# Antibody Fv design against a bacterial histidine kinase

An arginine in a target loop is the landmark of this site, met by both chains of the starting antibody. The target is a bacterial histidine kinase, possibly just one domain of it.

Target: MTLVRDVMTPGPRCVDEHKTLVEAAQLLESLDVGALPIRGDDNRLIGMLTDRDIVVKCLARGGDPATTRAGELAEGVPVTVGADDDVFAVLETMKRHKVRRVPIVEGHDLVGIVSQADIAVALAPQLAGETVAEISE

Starting Fv: VH: EVQLQQSGPELVKPGASVKMSCKASGYIFLKYDMNWVKQSHGKSLEWIGRIKPLDDKTFYNQKFKGKATLTVDKSSRTAHMELRSLTSADSALYFCVRANPESPSGMPYWGQGTTVTVSS VL: DILLTQSPAILSVSPGERVSFSCRASQSVSDDLHWYQQRTNGSPRLVIKYATTLESGIPSRFSGSGSGTDFTLSINSVESEDIADYYCQQDFIRPQTFGGGTKLEIK

This is the structural model for those sequences.
């Protein structure tokens, strides 16, 4: 069994819930990522913010990204996987929720992030006797 | 432990090109970006650019577009930087620096640097 | 490009004194400002990340403060091993940029 903590990127870059969408957009561009975890008080994960969210949930609705906070775009219960879960739980979560990146938690604390590429790179040798295409989609 | 071992010093003529290497160990090469930083005359630091080993995507400081070319060799876990059309202004210490776009923390892991000296 | 102006260029202090390094950004970089120590013949070493967070393995005498455009690195009791050049760096807006550095000397 391969644990998620063994394949995840620990200490992921996030955006604090109180940062503006302009600040978040600049960080997305600077890091060249499409999504960032939204961090609440006490290092809690409260959601994921995507570049698409900024367009659809702020700009398209006539909002002002200079005054809208990242936490305002957090909706529902965040999609997560635990650090001590089996790595295949991440793949199932990606398929079920149609996401490419999954934040990893211990309790409510954000401790890592996993992408499809992380899984493919980390598990390619381990999957020689199993179907790599099935995990990668 | 993360280690970045850079190639040795280069003495080159004006107008030539040089290609230096940065061999990575102690981590999964494809999961992290490789950055390059120029340090002129022991003081001024400038970010040159970065490369993503997974898909070879590159990002360049506009100042270095056309001057620097970043590549990776995934099989040997080695990043390369080529500097072309060298002038005395290119004489500097060049660092490779591993950064993690998923875990940004400034630039925590630096190579030892490669000195390039351009002389006529 | 974001200009980071460090001042002064040289700090000369006695052992045990408190010292502060200044970094000013030409526009807001939020809290995405990091500090590095570079000893003679060494590579830069991350000391403070996100303006205020001490990097693992760095002595607790180092601290950072500020946000937006004005940032400070402090050493509350300078030791001889702290002799180095200190640089600030922002990664809020591409291209990432560095300050010109401040040299710390011990009298």
């Amino acid at each position: 069994m391969t644990l998620v903590r063994d394949v995840m990127t620990p200490g992921p870059r996030c955006v604090d819930e109180h940062k503006t969408l302009v600040e978040a957009a600049q960080l997305l561009e600077s890091l060249d990522v499409g999504a960032l975890p939204i961090r609440g008080d006490d290092n809690r994960l409260i959601g994921m913010l995507t570049d698409r969210d900024i367009v659809v949930k702020c700009l398209a609705r006539g909002g002002d990204p200079a005054t809208t906070r990242a936490g305002e775009l957090a909706e529902g219960v965040p999609v997560t996987v635990g650090a001590d879960d089996d790595v295949f739980a991440v793949l199932e979560t990606m398929k079920r929720h149609k996401v490419r990146r999954v934040p990893i938690v211990e309790g409510h604390d954000l401790v890592g992030i996993v992408s499809q590429a992380d899984i493919a790179v980390a598990l390619a040798p381990q999957l020689a006797g199993e179907t790599v295409a099935e995990i990668s989609e | 432990e993360v280690q970045l071992q850079q190639s040795g010093p280069e003495l080159v003529k004006p107008g030539a090109s040089v290609k230096m290497s940065c061999k990575a160990s102690g981590y999964i090469f494809l999961k992290y970006d490789m950055n390059w930083v120029k340090q002129s005359h022991g003081k001024s630091l400038e970010w040159i650019g970065r490369i993503k080993p997974l898909d070879d995507k590159t990002f360049y400081n506009q100042k270095f577009k056309g001057k620097a070319t970043l590549t990776v060799d995934k099989s040997s876990r080695t990043a390369h930087m080529e500097l072309r059309s060298l002038t005395s202004a290119d004489s500097a210490l060049y660092f490779c620096v591993r950064a993690n776009p998923e875990s940004p923390s400034g630039m925590p892991y630096w190579g030892q640097g490669t000195t390039v000296t351009v002389s006529s | 490009d974001i200009l980071l102006t460090q001042s002064p260029a040289i700090l000369s202090v006695s052992p045990g004194e408190r010292v502060s390094f200044s970094c000013r950004a030409s526009q807001s970089v939020s809290d995405d400002l990091h500090w590095y120590q570079q000893r003679t013949n060494g590579s830069p070493r991350l000391v403070i990340k996100y303006a205020t967070t001490l990097e693992s393995g760095i002595p607790s005498r180092f601290s950072g403060s500020g946000s937006g455009t004005d940032f400070t690195l402090s050493i509350n009791s300078v030791e001889s091993e702290d002799i180095a050049d200190y640089y600030c760096q922002q990664d809020f807006i591409r291209p990432q940029t560095f300050g010109g550095g401040t040299k710390l000397e011990i009298k």

Nothing here has been assayed: all structures and effects on binding are model predictions. Binder residues carry H: (heavy) or L: (light), target residues have no prefix, and numbering is sequential along each chain.

The arginine, Arg13, initially meets CDR-H3, L:Asp32 and L:Tyr50. CDR-L3 lies along the helix bearing Glu23, Gln26, Glu29 and Ser30. CDR-H2 faces the loop residue Asp32, while H:Leu30 and H:Leu54 reach the helical Val121 and Ala117. Each candidate is built on and compared with the current lead, beginning with this Fv.

## 1. H:S103Y and L:D32R

Together, H:S103Y and L:D32R rank lower. In the lead, H:Ser103 of CDR-H3 hydrogen-bonds to the Gly11 backbone, and L:Asp32 of CDR-L1 forms a salt bridge with Arg13. The candidate cannot be placed reliably. Crowding by tyrosine and repulsion between arginines are both plausible causes.

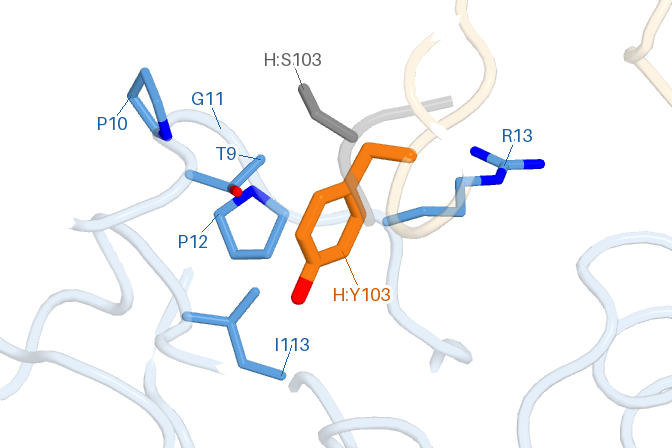
H:S103Y beside target residues Thr9 to Arg13 and Ile113, with the old side chain gray, the new one orange and the target blue. These views use one predicted model apiece and draw its polar contacts as dashes; the text goes by what most predictions agree on, which may be fewer bonds.

## 2. H:F59Y

H:F59Y is predicted to be harmful. H:Phe59 in CDR-H2 rests against target Asp32, and adding a hydroxyl leaves the binding pose uncertain. The spot may lack room for a longer, more polar ring.

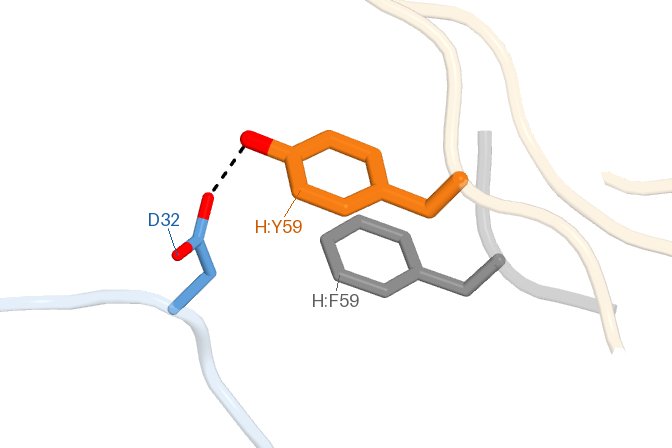
H:F59Y next to target Asp32.

## 3. H:D55K and H:S105T

The pair H:D55K and H:S105T is expected to enhance affinity and becomes the current lead. Neither position, in CDR-H2 and CDR-H3 respectively, holds a persistent target contact before or after. Charge or loop shape could be involved, but the contacts offer no explanation.

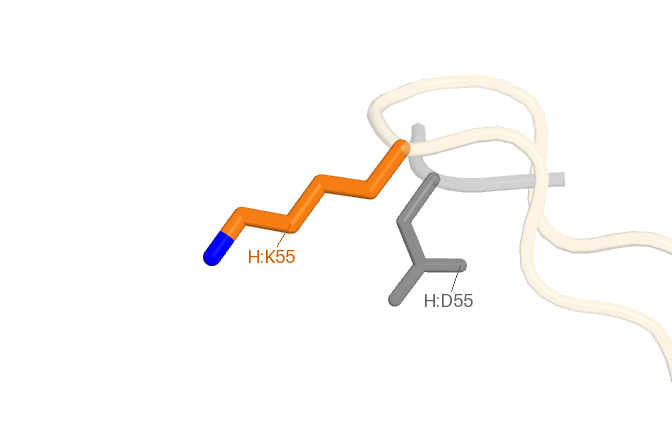
H:D55K, with no target residue near enough to draw.

## 4. H:F59D

With H:F59D, the modelled interface deteriorates sharply, and no dependable pose emerges. The substitution removes the ring lying against target Asp32 and probably sets one carboxylate near another. Taken with the tyrosine result, this suggests a preference for a nonpolar side chain.

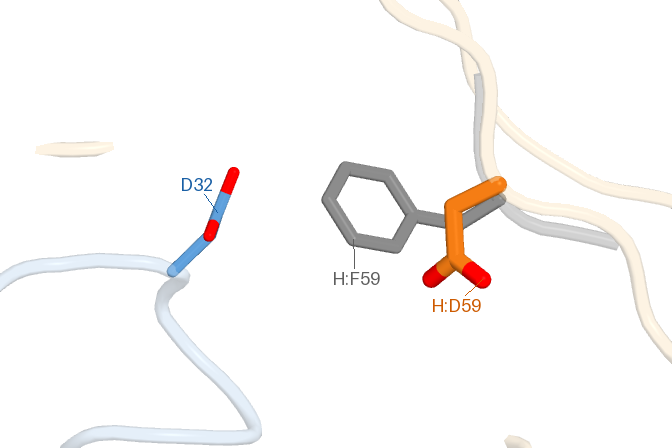
H:F59D and target Asp32.

## 5. H:I28L and L:Y50V

Combining H:I28L with L:Y50V is predicted to be tolerated, with little change, and the lead stays. In CDR-H1, leucine keeps the hydrophobic contact that isoleucine makes with Val121. In CDR-L2, valine only grazes Arg13 where tyrosine lay against it, so that ring appears dispensable in this combination.

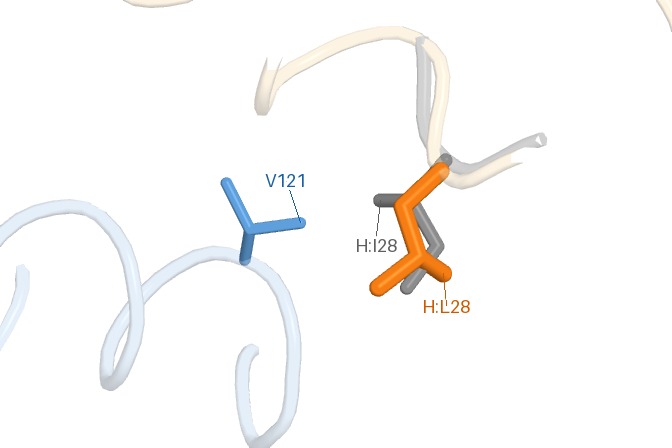
H:I28L beside target Val121.

## 6. H:K57T, L:S30D and L:Y50F

The combination of H:K57T, L:S30D and L:Y50F ranks far lower, and its placement is unreliable. Threonine cannot reproduce the salt bridge from H:Lys57 in CDR-H2 to target Asp32. L:Ser30 in CDR-L1 hydrogen-bonds to Lys19 and Glu23, and aspartate might repel the latter. The ring against Arg13 also loses its hydroxyl. No single cause can be separated out.

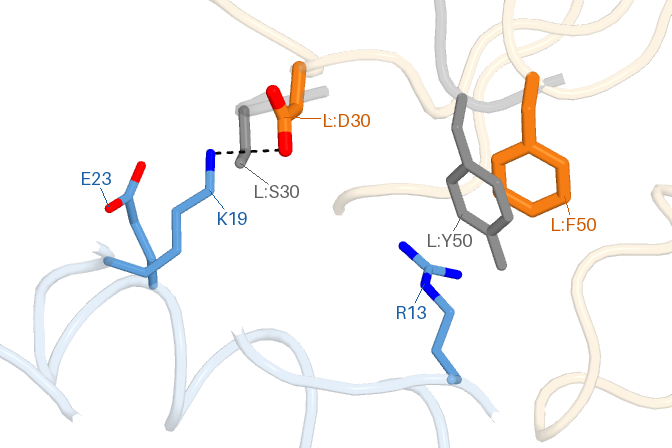
L:S30D and L:Y50F near target Arg13, Lys19 and Glu23.

## 7. H:F59M, L:S30L and L:Y50D

H:F59M, L:S30L and L:Y50D are jointly predicted to be very damaging. The model finds no trustworthy arrangement once the rings against target Asp32 and Arg13 are gone, along with the hydroxyl that bonds to Lys19 and Glu23. Methionine is nonpolar, but the accompanying substitutions hide whether it could replace H:Phe59.

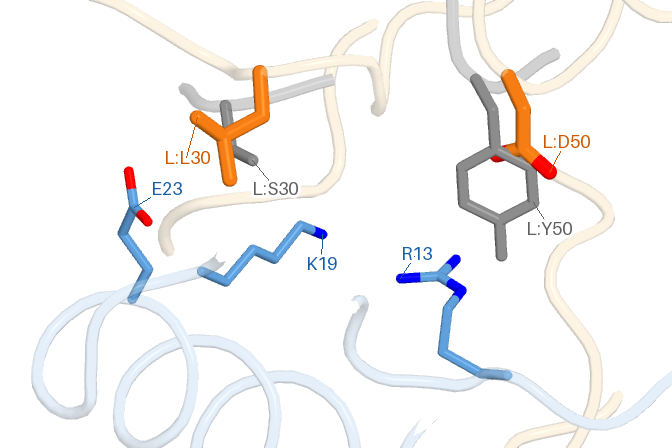
L:S30L and L:Y50D with target Arg13, Lys19 and Glu23.

## 8. H:K31L, H:P101I and L:R94L

Introducing H:K31L, H:P101I and L:R94L is expected to reduce affinity greatly. In the lead, H:Lys31 of CDR-H1 bonds to the Val7 backbone, pairs with Asp118 and leans on Val121. H:Pro101 brushes Leu31, and L:Arg94 pairs with Glu29. The new pose is uncertain, but hydrophobic side chains can supply neither salt bridge, and removing proline may loosen CDR-H3.

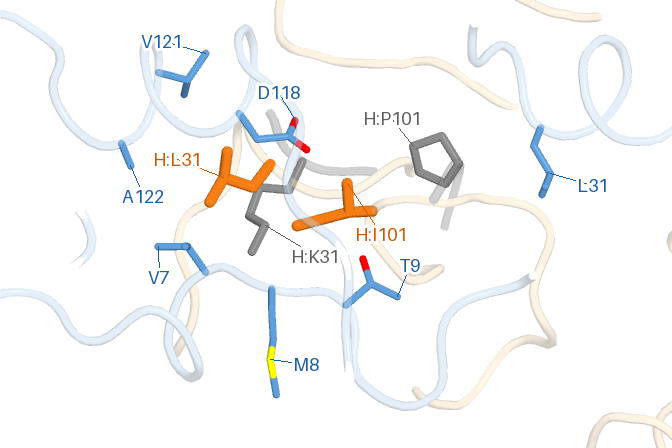
H:K31L and H:P101I among target residues including Val7, Leu31, Asp118 and Val121.

## 9. H:K57R and L:D32N

The modelled interface deteriorates with H:K57R and L:D32N. Arginine keeps the salt bridge to target Asp32 but loses lysine's packing there. Asparagine turns the salt bridge with Arg13 into a hydrogen bond. Either change could contribute, conservative as both look.

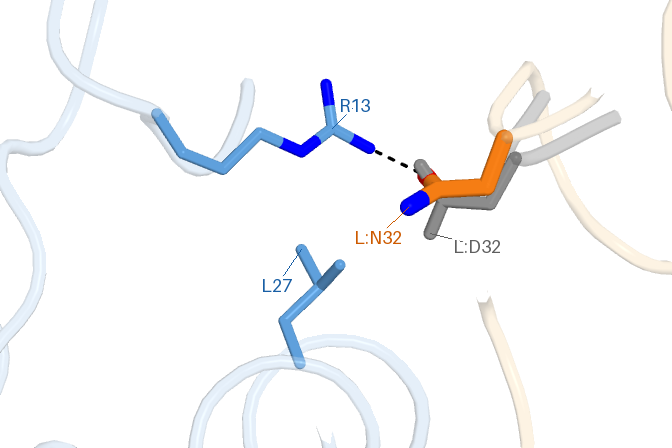
L:D32N near target Arg13 and Leu27.

## 10. H:L30A, H:S103T and L:D31T

A candidate carrying H:L30A, H:S103T and L:D31T ranks much lower and cannot be positioned with confidence. In the lead, H:Leu30 lightly touches Val121, H:Ser103 skims the loop from Thr9 to Arg13, and L:Asp31 pairs with Arg13 while sitting near the like-charged Asp16. Losing that salt bridge or adding a branch beside the loop may matter, but neither is tested alone.

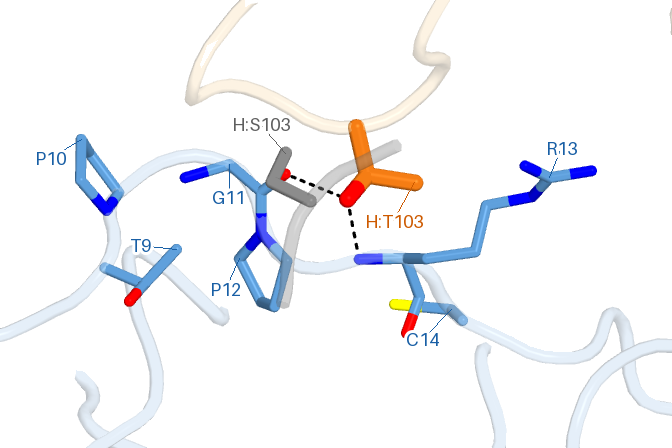
H:S103T along target residues Thr9 to Cys14.

## 11. H:P104I

H:P104I is predicted to be advantageous and is carried forward. Proline at this CDR-H3 position sits against Leu31. Isoleucine instead nestles against Gly11 and Arg13 and makes a backbone-to-backbone hydrogen bond with Gly11. Proline has no amide hydrogen to donate, so the gain plausibly combines a freed backbone with a side chain that fits the loop.

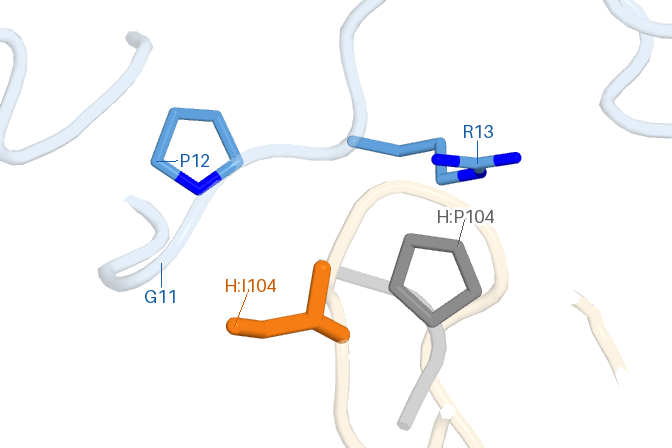
H:P104I beside target Gly11, Pro12 and Arg13, with the old binder laid onto the new pose.

## 12. H:Y32A

H:Y32A is predicted to be harmless, ranking about level, and is not adopted. Neither side chain at this CDR-H1 position engages the target consistently. Shifts elsewhere may cancel out: for example, L:Asp31 gains a salt bridge with Lys19, while H:Ile104 loses its packing against Gly11.

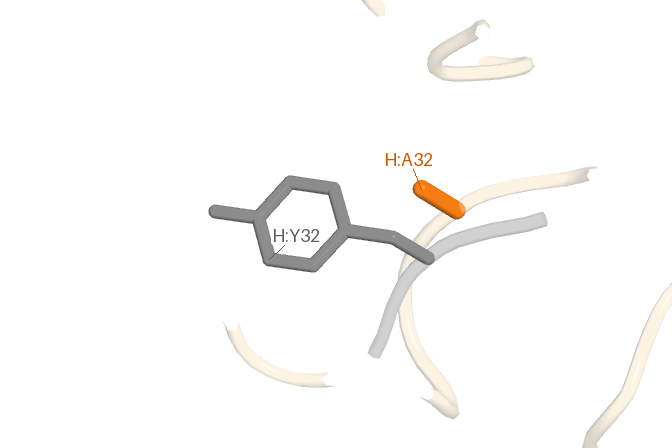
H:Y32A, with no target residue close enough to show.

## 13. H:I104H and L:Y50F

Together, H:I104H and L:Y50F are expected to reduce affinity substantially. Phenylalanine stays against Arg13. Histidine retains an Arg13 contact, reaches Leu27 and Leu31, and hydrogen-bonds to target Ser30, but the backbone bond to Gly11 disappears. H:Ser103 also loses its bonds to the Pro10 and Gly11 backbone. A weaker hold on this loop is the likely cause, although the missing tyrosine hydroxyl cannot be excluded.

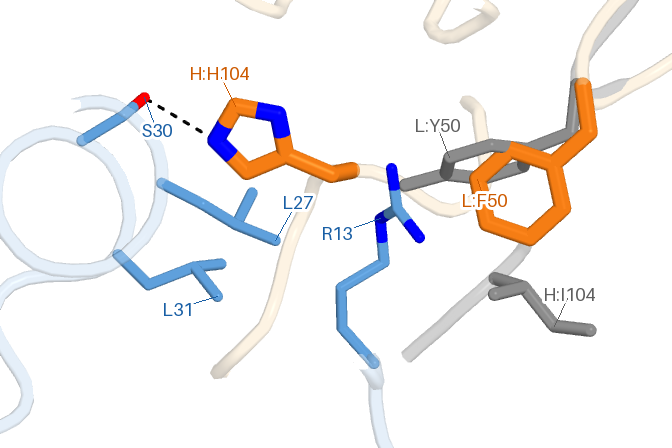
H:I104H and L:Y50F with target Arg13, Leu27, Ser30 and Leu31, the old binder overlaid on the new pose.

## 14. L:D32G, L:I93R and L:R94I

With L:D32G, L:I93R and L:R94I, the modelled interface improves, and all three enter the lead. In CDR-L3, L:Arg93 keeps isoleucine's contact with Gln26 and takes over the Glu29 salt bridge, while L:Ile94 settles against target Ser30. Arginine's long stem and charged tip seem to suit this helix face. Glycine gives up the salt bridge from L:Asp32 to Arg13, and L:Ser30 loses its bond to Lys19, yet the set as a whole comes out ahead.

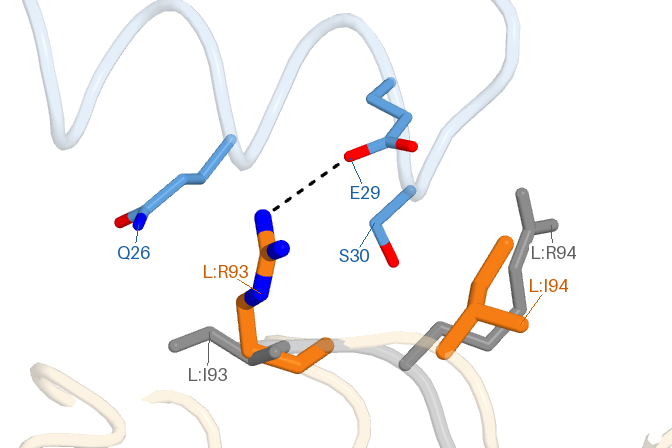
L:I93R and L:R94I facing target Gln26, Glu29 and Ser30.

## 15. H:N100H and H:M107T

H:N100H plus H:M107T, both in CDR-H3, is predicted to be helpful and gives the next lead. Histidine lies against Thr9, which asparagine only brushes, while H:107 stays clear of the target. H:Lys31 regains contacts with Asp118 and Val121, and L:Asp91 loses a backbone bond to target Ser30. Fuller packing at Thr9 may contribute, though the substitutions are not separated.

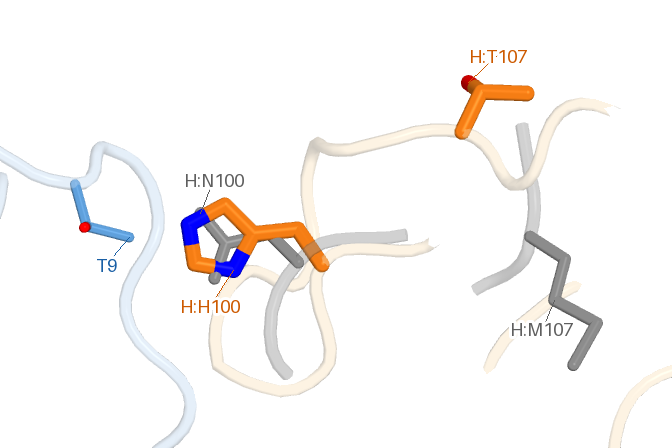
H:N100H beside target Thr9.

## 16. H:R50Y, L:D91E and L:I94L

The set H:R50Y, L:D91E and L:I94L ranks lower. Tyrosine loses the hydrogen bond from H:Arg50 in CDR-H2 to the backbone of target Ser30. The longer glutamate fails to keep the salt bridge between L:Asp91 and Arg13, and leucine only skims target Ser30. H:Phe59 also slips off target Asp32. Side-chain geometry seems to matter here, beyond charge or hydrophobicity.

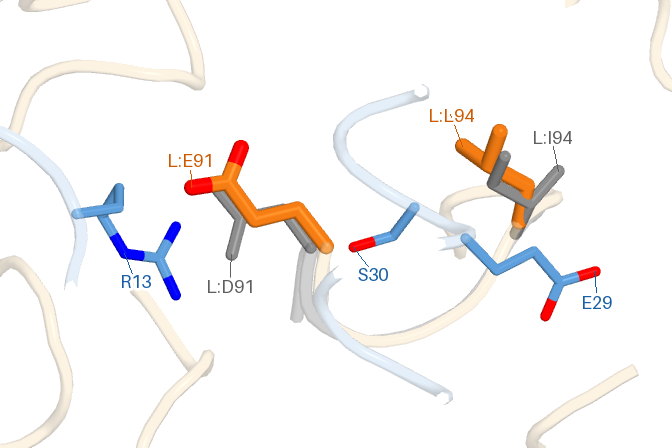
L:D91E and L:I94L near target Arg13, Glu29 and Ser30.

## 17. H:K55R and L:Y50D

Pairing H:K55R with L:Y50D is predicted to be damaging, so the lead stands. Like lysine, arginine makes only glancing contact near Glu137. Aspartate replaces tyrosine's packing against Arg13 with a salt bridge. The cost of shedding water from a carboxylate might outweigh that bond, but the contacts do not clearly explain the decline.

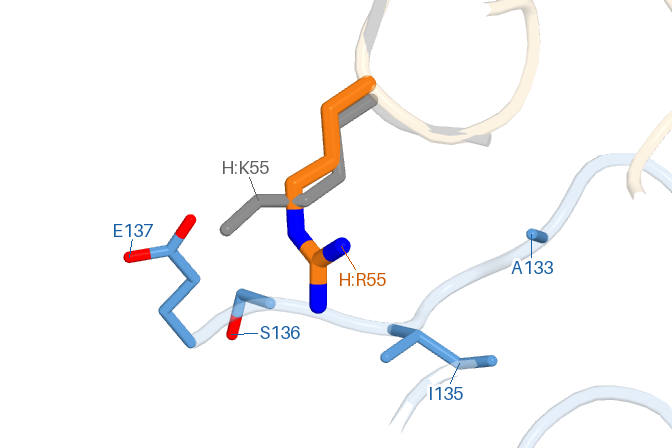
H:K55R near target Ala133, Ile135, Ser136 and Glu137.

## Final design

Candidate 15 is the best overall, ranking far higher than the start with a confidently predicted interface. It carries H:D55K, H:N100H, H:P104I, H:S105T, H:M107T, L:D32G, L:I93R and L:R94I.

Final Fv: VH: EVQLQQSGPELVKPGASVKMSCKASGYIFLKYDMNWVKQSHGKSLEWIGRIKPLKDKTFYNQKFKGKATLTVDKSSRTAHMELRSLTSADSALYFCVRAHPESITGTPYWGQGTTVTVSS VL: DILLTQSPAILSVSPGERVSFSCRASQSVSDGLHWYQQRTNGSPRLVIKYATTLESGIPSRFSGSGSGTDFTLSINSVESEDIADYYCQQDFRIPQTFGGGTKLEIK

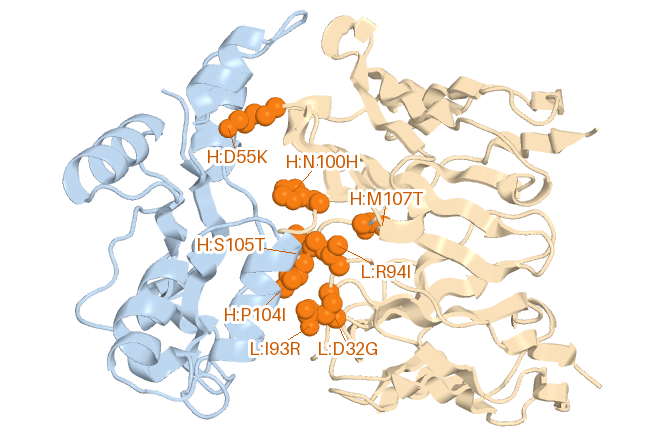
The final complex, with the target pale blue, the binder pale orange and side chains that differ from the start as orange spheres.

## What the predictions favor

The predictions favor a CDR-H3 that hydrogen-bonds to the target backbone from Pro10 to Arg13. That means a small serine at H:103 and isoleucine at H:104, the only gain isolated to one substitution. H:Glu102 adds a salt bridge to Arg101, and H:His100 covers Thr9. Arg13 is met by L:Asp91 and L:Tyr50, although valine at L:50 is tolerated alongside H:I28L.

Target carboxylates are matched by basic residues: H:Lys31 for Asp118, H:Lys57 for Asp32 and L:Arg93 for Glu29. Hydrophobic side chains complete the interface, with H:Phe59 against Asp32, H:Leu30 and H:Leu54 around Val121, and L:Phe92 and L:Ile94 on the helix ending near Leu31. H:Arg50 and L:Ser30 supply hydrogen bonds to that helix.

The clearest thing to avoid is a polar replacement for H:Phe59, especially an acid. Combined substitutions also argue, less directly, against bulk at H:103, histidine at H:104, aspartate at L:50, and leaving Asp118, Asp32 or Glu29 without a positive partner.